# Reading a minibinder's interface with limonene-1,2-epoxide hydrolase

We start with an 85-residue minibinder that lays its second and third helices against a helix and a neighboring strand of its target, limonene-1,2-epoxide hydrolase.

Here is the target: MTEPDYPDRETVRQTVLSYVKGLENSEFDAVADLFTDDAFYSHPPFDPDSPKRAEVKGREALRALLKGRRGTRKWHHEIQSLFVADDRCLIEGIVREFEGGPIRSSFAGAGTFDGEGRISRWVAYRSVPAIGESLE

And here is the starting design: SDDDDDDEKAKKEFLSKLLKILSDFQEELKKEGGNADINKYFKKLVDALDSYYDENGKDPPEDVKSIFFKIFEEIQKEVEEAKKQ

Backbone model:
Amino acid sequence: MTEPDYPDRETVRQTVLSYVKGLENSEFDAVADLFTDDAFYSHPPFDPDSPKRAEVKGREALRALLKGRRGTRKWHHEIQSLFVADDRCLIEGIVREFEGGPIRSSFAGAGTFDGEGRISRWVAYRSVPAIGESLE
Amino acid sequence: SDDDDDDEKAKKEFLSKLLKILSDFQEELKKEGGNADINKYFKKLVDALDSYYDENGKDPPEDVKSIFFKIFEEIQKEVEEAKKQ
Repeated sequence: MTEPDYPDRETVRQTVLSYVKGLENSEFDAVADLFTDDAFYSHPPFDPDSPKRAEVKGREALRALLKGRRGTRKWHHEIQSLFVADDRCLIEGIVREFEGGPIRSSFAGAGTFDGEGRISRWVAYRSVPAIGESLE
Repeated sequence: SDDDDDDEKAKKEFLSKLLKILSDFQEELKKEGGNADINKYFKKLVDALDSYYDENGKDPPEDVKSIFFKIFEEIQKEVEEAKKQ
């Protein structure tokens, strides 16, 4: 019995980078196309006053979510860590108002991938205020 | 002003598209139950957003986007509930 075919590690890395950059640049079709047809996606509330996470099942539901919700602001993401093992990844970093600007928040993400390196599950986390601000 | 009239017309057309999408979805859900083709309706929602942006150079206002997300969430919820029966 052969081992399961895990996605190529560099392919996973490039997919994650494309996801982050695509969101930052409002390339929502390209971002949605990084996901499997039946992917699960969960993101902190886009409305800061909402108690509900933004959760969808399926690439087309995700496309509708992204196009309906994102693109009103251009945040700059700085990736601090990206770990890839087997079919999983963990990413963390910070969000600035613009490159070199004030920090808005900390972020993290956990991803699962199919054998071709497409995202089958993505769970995003946000910390507001950003990690470390209380030590100022 | 002409700009205010254009904005109101664009909102009305967008809301009309959303209401038709919801109506068509509910009719298909009655016929197909959990087998309704939910992706077709999400594609229609995306088409409505793209058309609005193409015609107006901007996204719909927040009060109108609120209605969009209400319809989006209702469709997703109703299909998932139908699949559990």

On the binder's second helix, Asn39, Phe42 and Lys43 gather around target Glu60, while Val46, Leu49 and Asp50 meet target Lys67. From the third helix, Phe68, Phe69 and Phe72 cover a patch that includes target Ala64, Leu65 and Gly68, and binder Gln76 reaches the strand.

Every structure and every effect on binding here is computed, not measured. Each variant is made from the best design so far and compared with it.

## F42L + D50E

Binder Phe42 rests against target Glu60 and Ala61, and binder Asp50 forms a salt bridge with target Lys67. With leucine and glutamate in their places, predicted binding deteriorates sharply. No reliable pose emerges, so we cannot trace the loss to a contact. We keep the starting design.

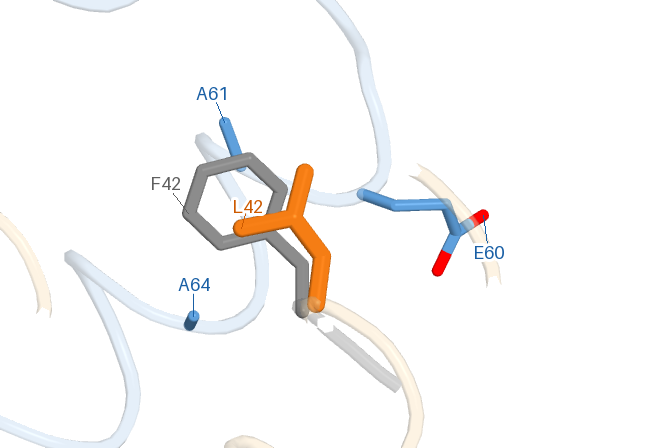
F42L is laid onto the earlier pose, with the old side chain gray, the new one orange, and target Glu60, Ala61 and Ala64 blue. These views use one predicted model apiece and draw its polar contacts as dashes; the text goes by what most predictions agree on, which may be fewer bonds.

## F42Y + V46G

Now binder Phe42 gains a hydroxyl, and Val46, which touches target Arg63, Ala64 and Lys67, loses its side chain. Once both are introduced, we have a weaker predicted binder. Tyrosine keeps the ring's contacts, but glycine only grazes target Lys67. Lost packing and glycine's poor fit in helices are plausible causes.

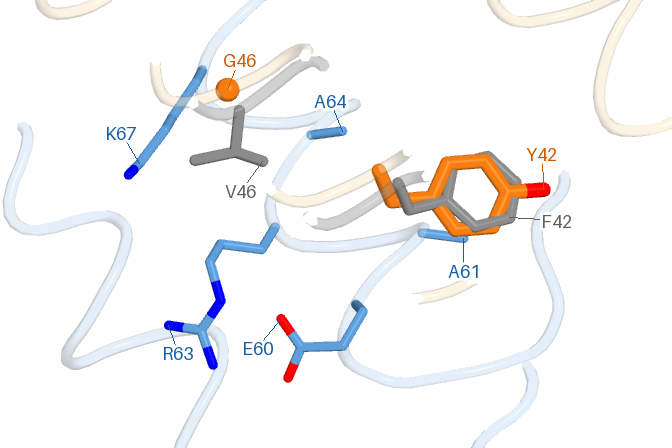
F42Y + V46G appears beside target Glu60, Ala61, Arg63, Ala64 and Lys67.

## F68Y

Binder Phe68 lies over target Gly68. Taken on its own, the change to tyrosine appears to favor binding in the prediction. The ring stays on the glycine and adds a hydrogen bond to the backbone of target Ala64. Small residues leave a helix's backbone accessible, which probably lets the hydroxyl anchor the ring. Binder Phe42 also picks up target Ala64, and binder Tyr53 meets target Arg70. We carry F68Y forward.

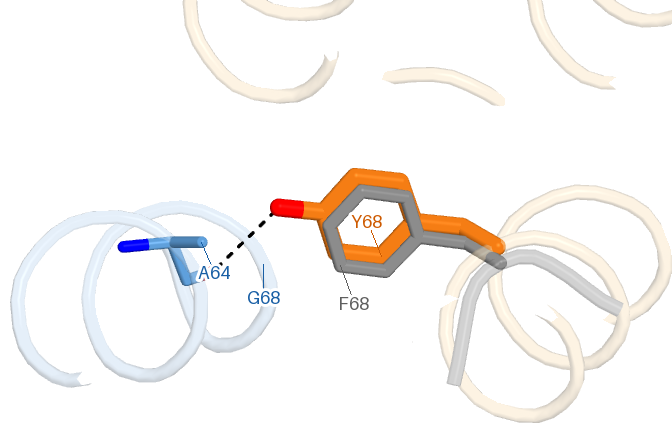
F68Y is shown with target Ala64 and Gly68.

## F42Y + Y53E

Binder Phe42, now against target Glu60, Ala61 and Ala64, becomes tyrosine, while binder Tyr53, against target Arg70, becomes glutamate. Relative to the best design so far, predicted binding improves. The new tyrosine keeps the same neighbors, and the glutamate forms a salt bridge with target Arg70, although binder Asp59 loses its own. The new charge pair is a tempting explanation, but neither replacement is isolated. We carry both forward.

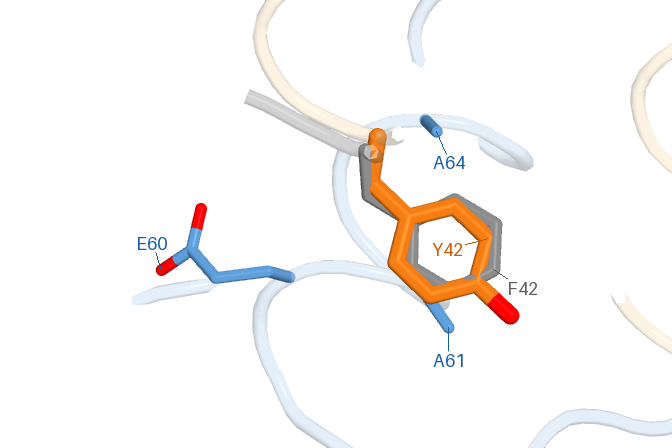
F42Y sits beside target Glu60, Ala61 and Ala64.

## D59E + P60E

Let's move to the binder's loop, where Asp59 touches target Gly71 and Pro60 touches target Arg70. Once both become glutamate, the binder is predicted to hold less tightly. The first contact survives, but the second nearly vanishes. Perhaps proline's rigidity serves this loop better than another negative charge does.

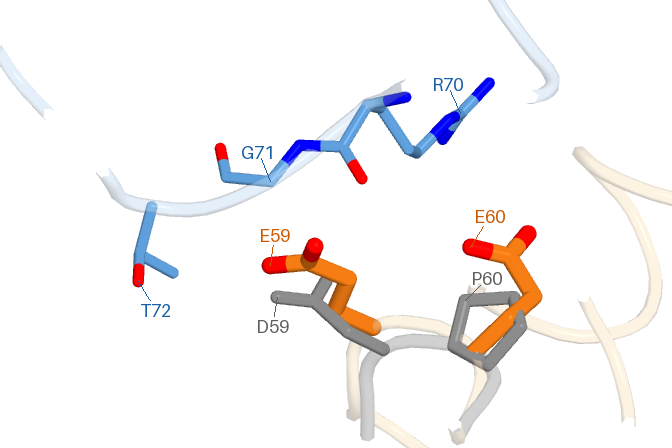
D59E + P60E is drawn with target Arg70, Gly71 and Thr72.

## Y42A + V46A

Binder Tyr42 covers target Glu60, Ala61 and Ala64, and binder Val46 meets target Ala64 and Lys67. Taken together, alanines at both positions appear to strongly disfavor modelled binding. The first only brushes its neighbors, and the second keeps just target Ala64. Methyl groups are probably too small to fill the space between the helices.

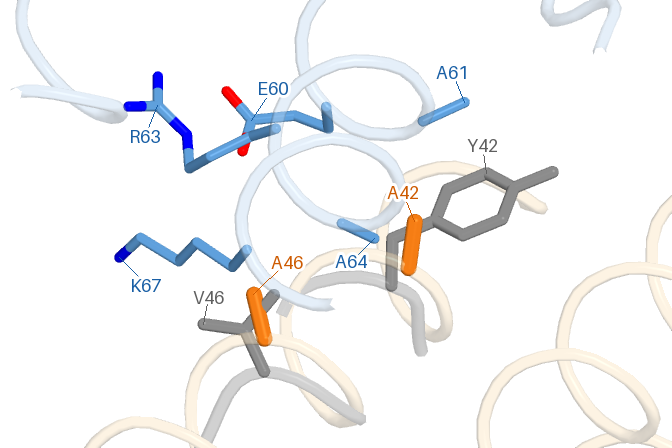
Y42A + V46A faces target Glu60, Ala61, Arg63, Ala64 and Lys67.

## Y68N + F69Y

Binder Tyr68, hydrogen-bonded to target Ala64, becomes asparagine, and binder Phe69, against target Leu65, Gly68 and Arg69, becomes tyrosine. Predicted binding deteriorates greatly. Asparagine finds no lasting contact, and the new tyrosine lets go of target Gly68. That glycine has now lost both covering rings, which may explain the result.

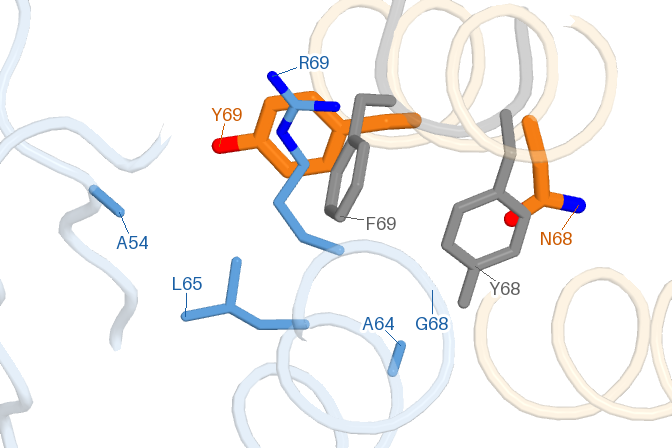
Y68N + F69Y is shown among target Ala54, Ala64, Leu65, Gly68 and Arg69.

## V46L + E53I

Binder Val46 sits against target Ala64 and Lys67, while binder Glu53 pairs with target Arg70. Once leucine and isoleucine replace them, we expect a far weaker binder. Its placement is uncertain, so we have only chemistry to go on: isoleucine cannot make the salt bridge, and leucine might crowd valine's space.

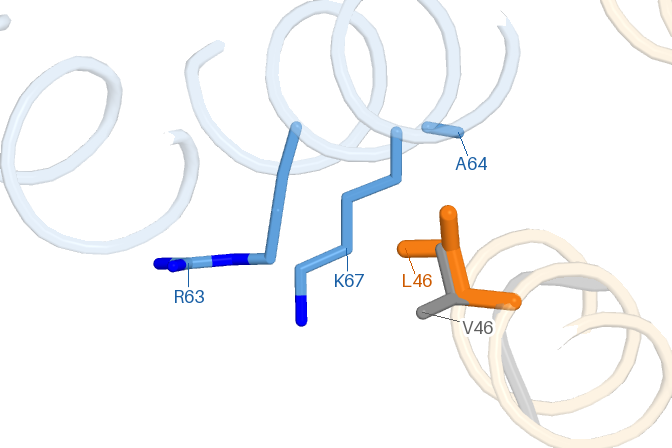
V46L is laid onto the earlier pose near target Arg63, Ala64 and Lys67.

## D50G + E53R

Binder Asp50 and Glu53 both form salt bridges with target Arg70. Taken as a pair, glycine and arginine here strongly disfavor predicted binding. Both bridges disappear, and the new arginine hydrogen-bonds to the backbone of target Lys67. Binder Glu80 gains a bridge to target Lys57, apparently too little to make up for the missing acids.

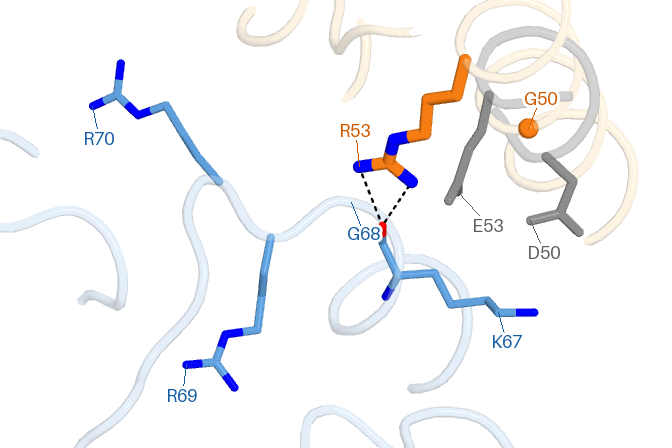
D50G + E53R appears with target Lys67, Gly68, Arg69 and Arg70.

## Y68I + E73W

Isoleucine replaces binder Tyr68, which lies on target Ala64 and Gly68, and tryptophan replaces binder Glu73, which has no regular partner. Computed binding falls steeply. Tryptophan spreads over target Lys52, Arg53 and Ala54, but isoleucine makes no stable contact. New surface elsewhere seems a poor trade for the tyrosine's ring and hydrogen bond.

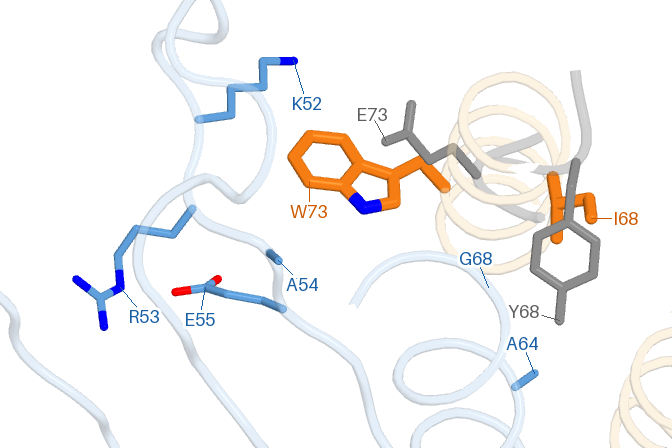
Y68I + E73W is drawn with target Lys52 through Glu55, Ala64 and Gly68.

## Y42R + F69Q

Binder Tyr42 lies by target Ala61 and Ala64, and binder Phe69 by target Leu65 and Gly68. With arginine and glutamine introduced, the binder is predicted to be much weaker, and it has no dependable pose. Flexible polar side chains probably cover these small or nonpolar residues less well than rings do.

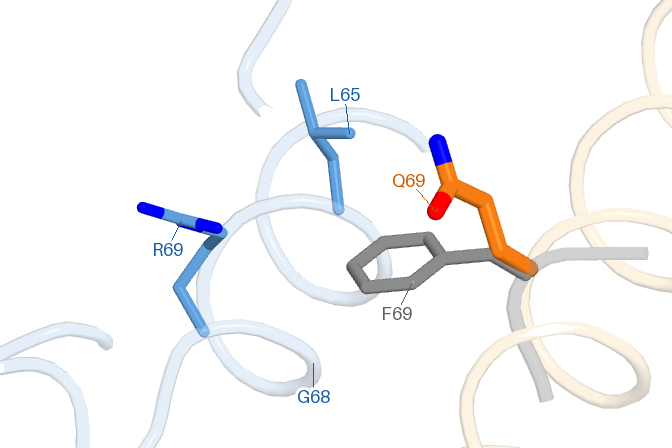
F69Q is laid onto the earlier pose by target Leu65, Gly68 and Arg69.

## P60S + Y68F

Binder Pro60, against target Arg70, becomes serine, and binder Tyr68, bonded to target Ala64, returns to phenylalanine. Together they appear to disfavor modelled binding. The ring still packs but loses its hydrogen bond, serine disengages, and binder Asp50 and Glu53 lose their bridges to target Arg70. This fits the earlier benefit of the hydroxyl, though the loop change may contribute.

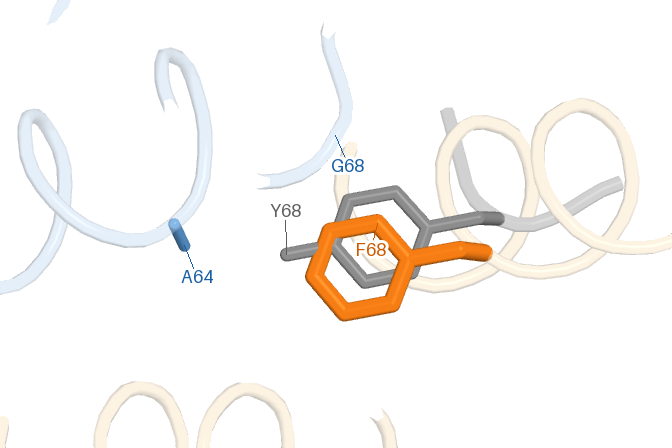
Y68F sits beside target Ala64 and Gly68.

## V46D + L49D

Binder Val46 and Leu49 both touch target Lys67, and the leucine also reaches target Arg70. What happens if both become aspartate? Predicted binding deteriorates severely, with no trustworthy pose. Lysine and arginine have long hydrocarbon stems beneath their charged tips, so these positions may need nonpolar packing despite the positive charges nearby.

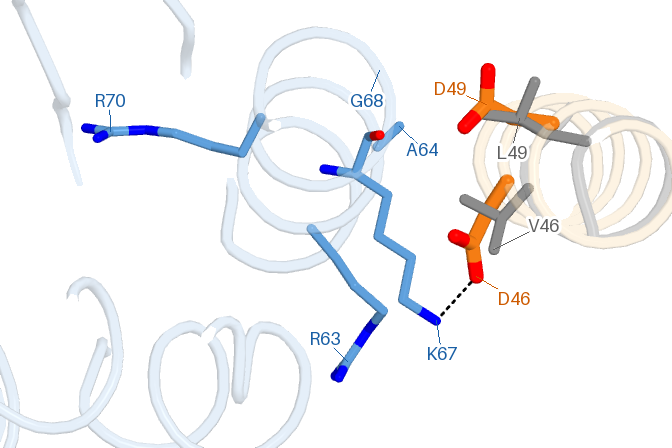
V46D + L49D is shown with target Arg63, Ala64, Lys67, Gly68 and Arg70.

## L49K + K65Q

Binder Leu49 leans on target Lys67 and Arg70, and binder Lys65 hydrogen-bonds to that arginine's backbone. Once they become lysine and glutamine, we have a far weaker predicted binder. It sits differently, with the new lysine bridging to target Glu97 and the glutamine bonding to target Thr72. These contacts may simply reflect the loss of the original fit.

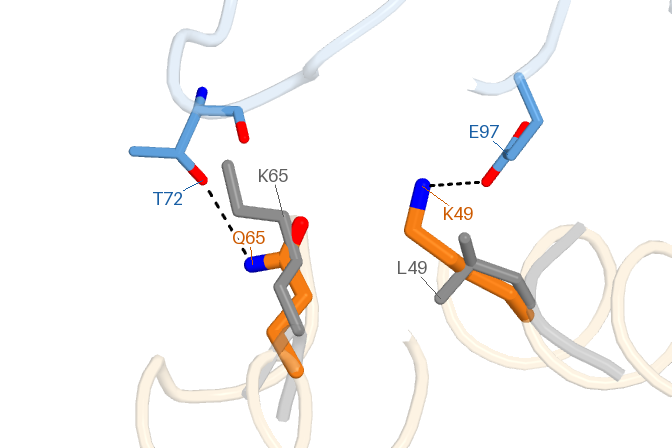
L49K + K65Q appears with target Thr72 and Glu97, with the old binder laid onto the new pose.

## Y42L + K65G

Leucine replaces binder Tyr42, against target Glu60, Ala61 and Ala64, and glycine replaces binder Lys65, bonded to target Arg70. In combination, they strongly disfavor computed binding. Leucine keeps the alanines but misses the glutamate, and glycine holds no contact. Reduced reach and a more flexible helix could both matter.

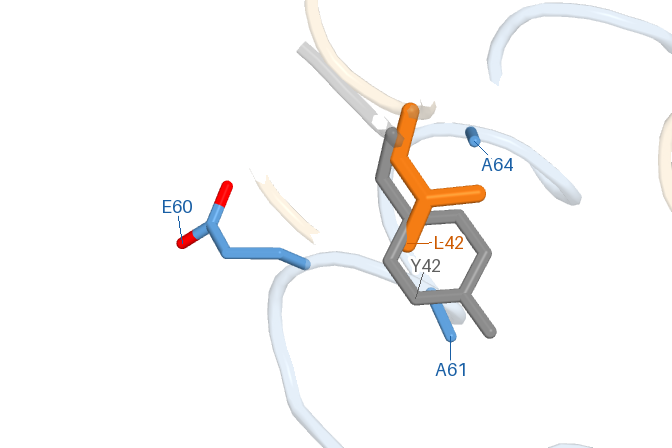
Y42L faces target Glu60, Ala61 and Ala64.

## L49A + K65I

We return to binder Leu49 and Lys65, both in contact with target Arg70, now with alanine and isoleucine. Predicted binding drops a long way. The alanine's backbone hydrogen-bonds to target Arg70, and isoleucine settles on target Gly68. These contacts apparently cannot stand in for leucine's packing and lysine's hydrogen bond.

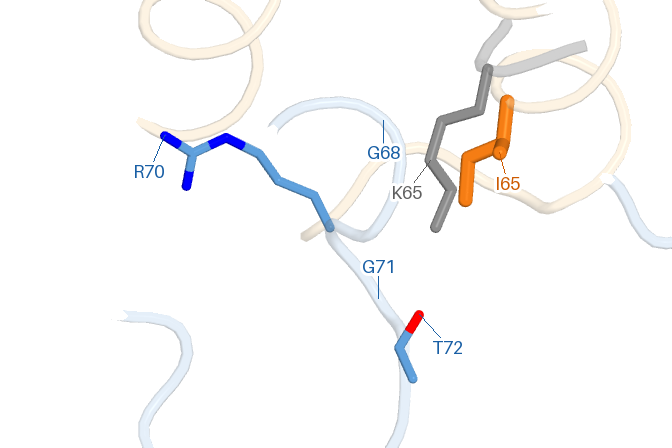
K65I is drawn with target Gly68, Arg70, Gly71 and Thr72.

## L49E + Y68N

Binder Leu49 meets target Lys67 and Arg70, while binder Tyr68 meets target Ala64 and Gly68. Once glutamate and asparagine are introduced, the expected grip is much weaker. No convincing pose remains, possibly because both binder helices lose nonpolar surface at once.

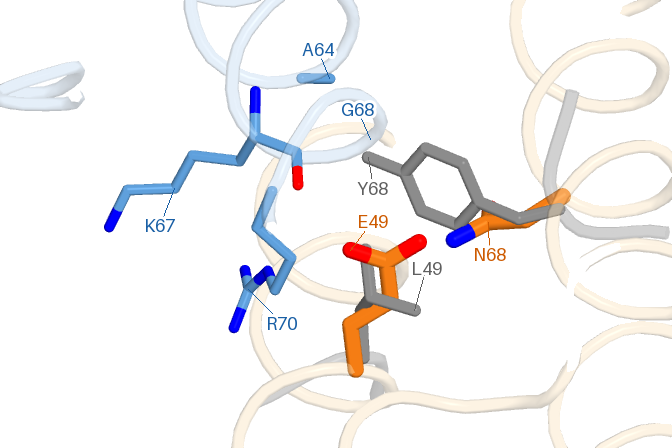
L49E + Y68N is laid onto the earlier pose near target Ala64, Lys67, Gly68 and Arg70.

## Y42K + L49H

Binder Tyr42, beside target Glu60, becomes lysine, and binder Leu49, beside target Lys67 and Arg70, becomes histidine. Taken together, these strongly disfavor predicted binding. Lysine could in principle pair with the glutamate, but there is no reliable pose to support that. Lost packing is again a reasonable guess.

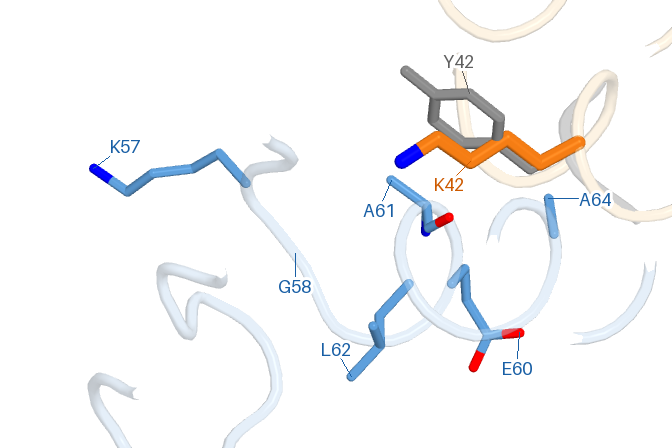
Y42K is laid onto the earlier pose among target Lys57, Gly58, Glu60, Ala61, Leu62 and Ala64.

## S66K + F72L

Binder Ser66, with no lasting target contact, becomes lysine, and binder Phe72, against target Val56, Ala61, Ala64 and Leu65, becomes leucine. Relative to the best design so far, predicted binding improves. Leucine retains target Ala64 and Leu65, while lysine just skims target Asp47 and Asp49. Elsewhere, binder Glu73 gains a salt bridge to target Lys52, binder Lys65 bonds to the backbone of target Gly68, and binder Gln76 meets target Val56.

The smaller side chain may let the helix resettle, and the added charge may suit the nearby acids, but we cannot separate the two. We keep both.

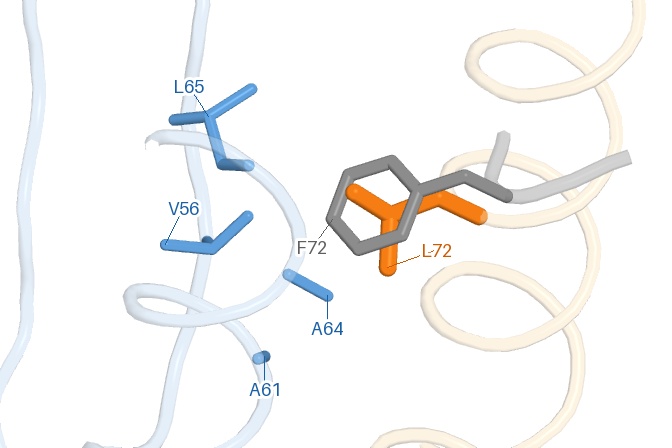
F72L is shown with target Val56, Ala61, Ala64 and Leu65.

## F42Y + Y53E + S66K + F68Y + F72L

That variant is our best overall. It is predicted to bind far better than the start, and its interface is modelled with confidence.

Here is its sequence: SDDDDDDEKAKKEFLSKLLKILSDFQEELKKEGGNADINKYYKKLVDALDSYEDENGKDPPEDVKKIYFKILEEIQKEVEEAKKQ

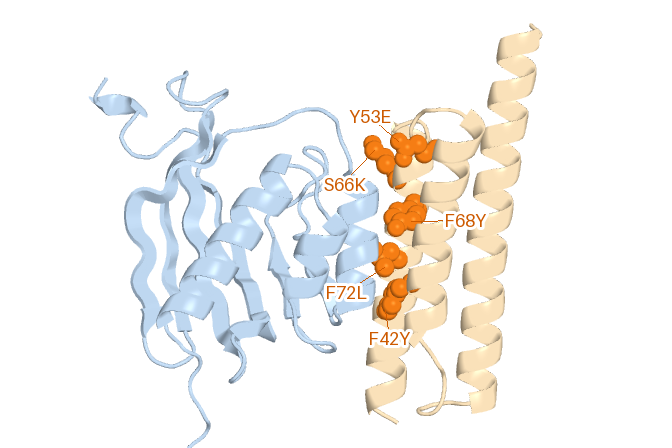
The whole final complex shows the target in pale blue, the binder in pale orange, and side chains that differ from the start as orange spheres.

So what does this target want? The predictions favor close packing along its helix from Glu60 to Arg69. The clearest case is tyrosine at binder position 68, covering target Gly68 and bonding to the backbone of target Ala64. Our other lessons come from paired replacements and are less certain. They favor aromatic rings at binder positions 42 and 69, valine at 46, and leucine at 49 and 72.

Around that core, the predictions favor complementary charges: binder Asp50, Glu53 and Asp59 around target Arg70, and binder Glu73 and Glu80 opposite target Lys52 and Lys57. They also favor keeping binder Lys65 for its hydrogen bond to the target's backbone, and Pro60 in the binder's loop.

They argue against cutting the core down to alanine or glycine, removing the acids around target Arg70, or putting a charge at binder position 42, 46 or 49 merely because an opposite charge lies nearby.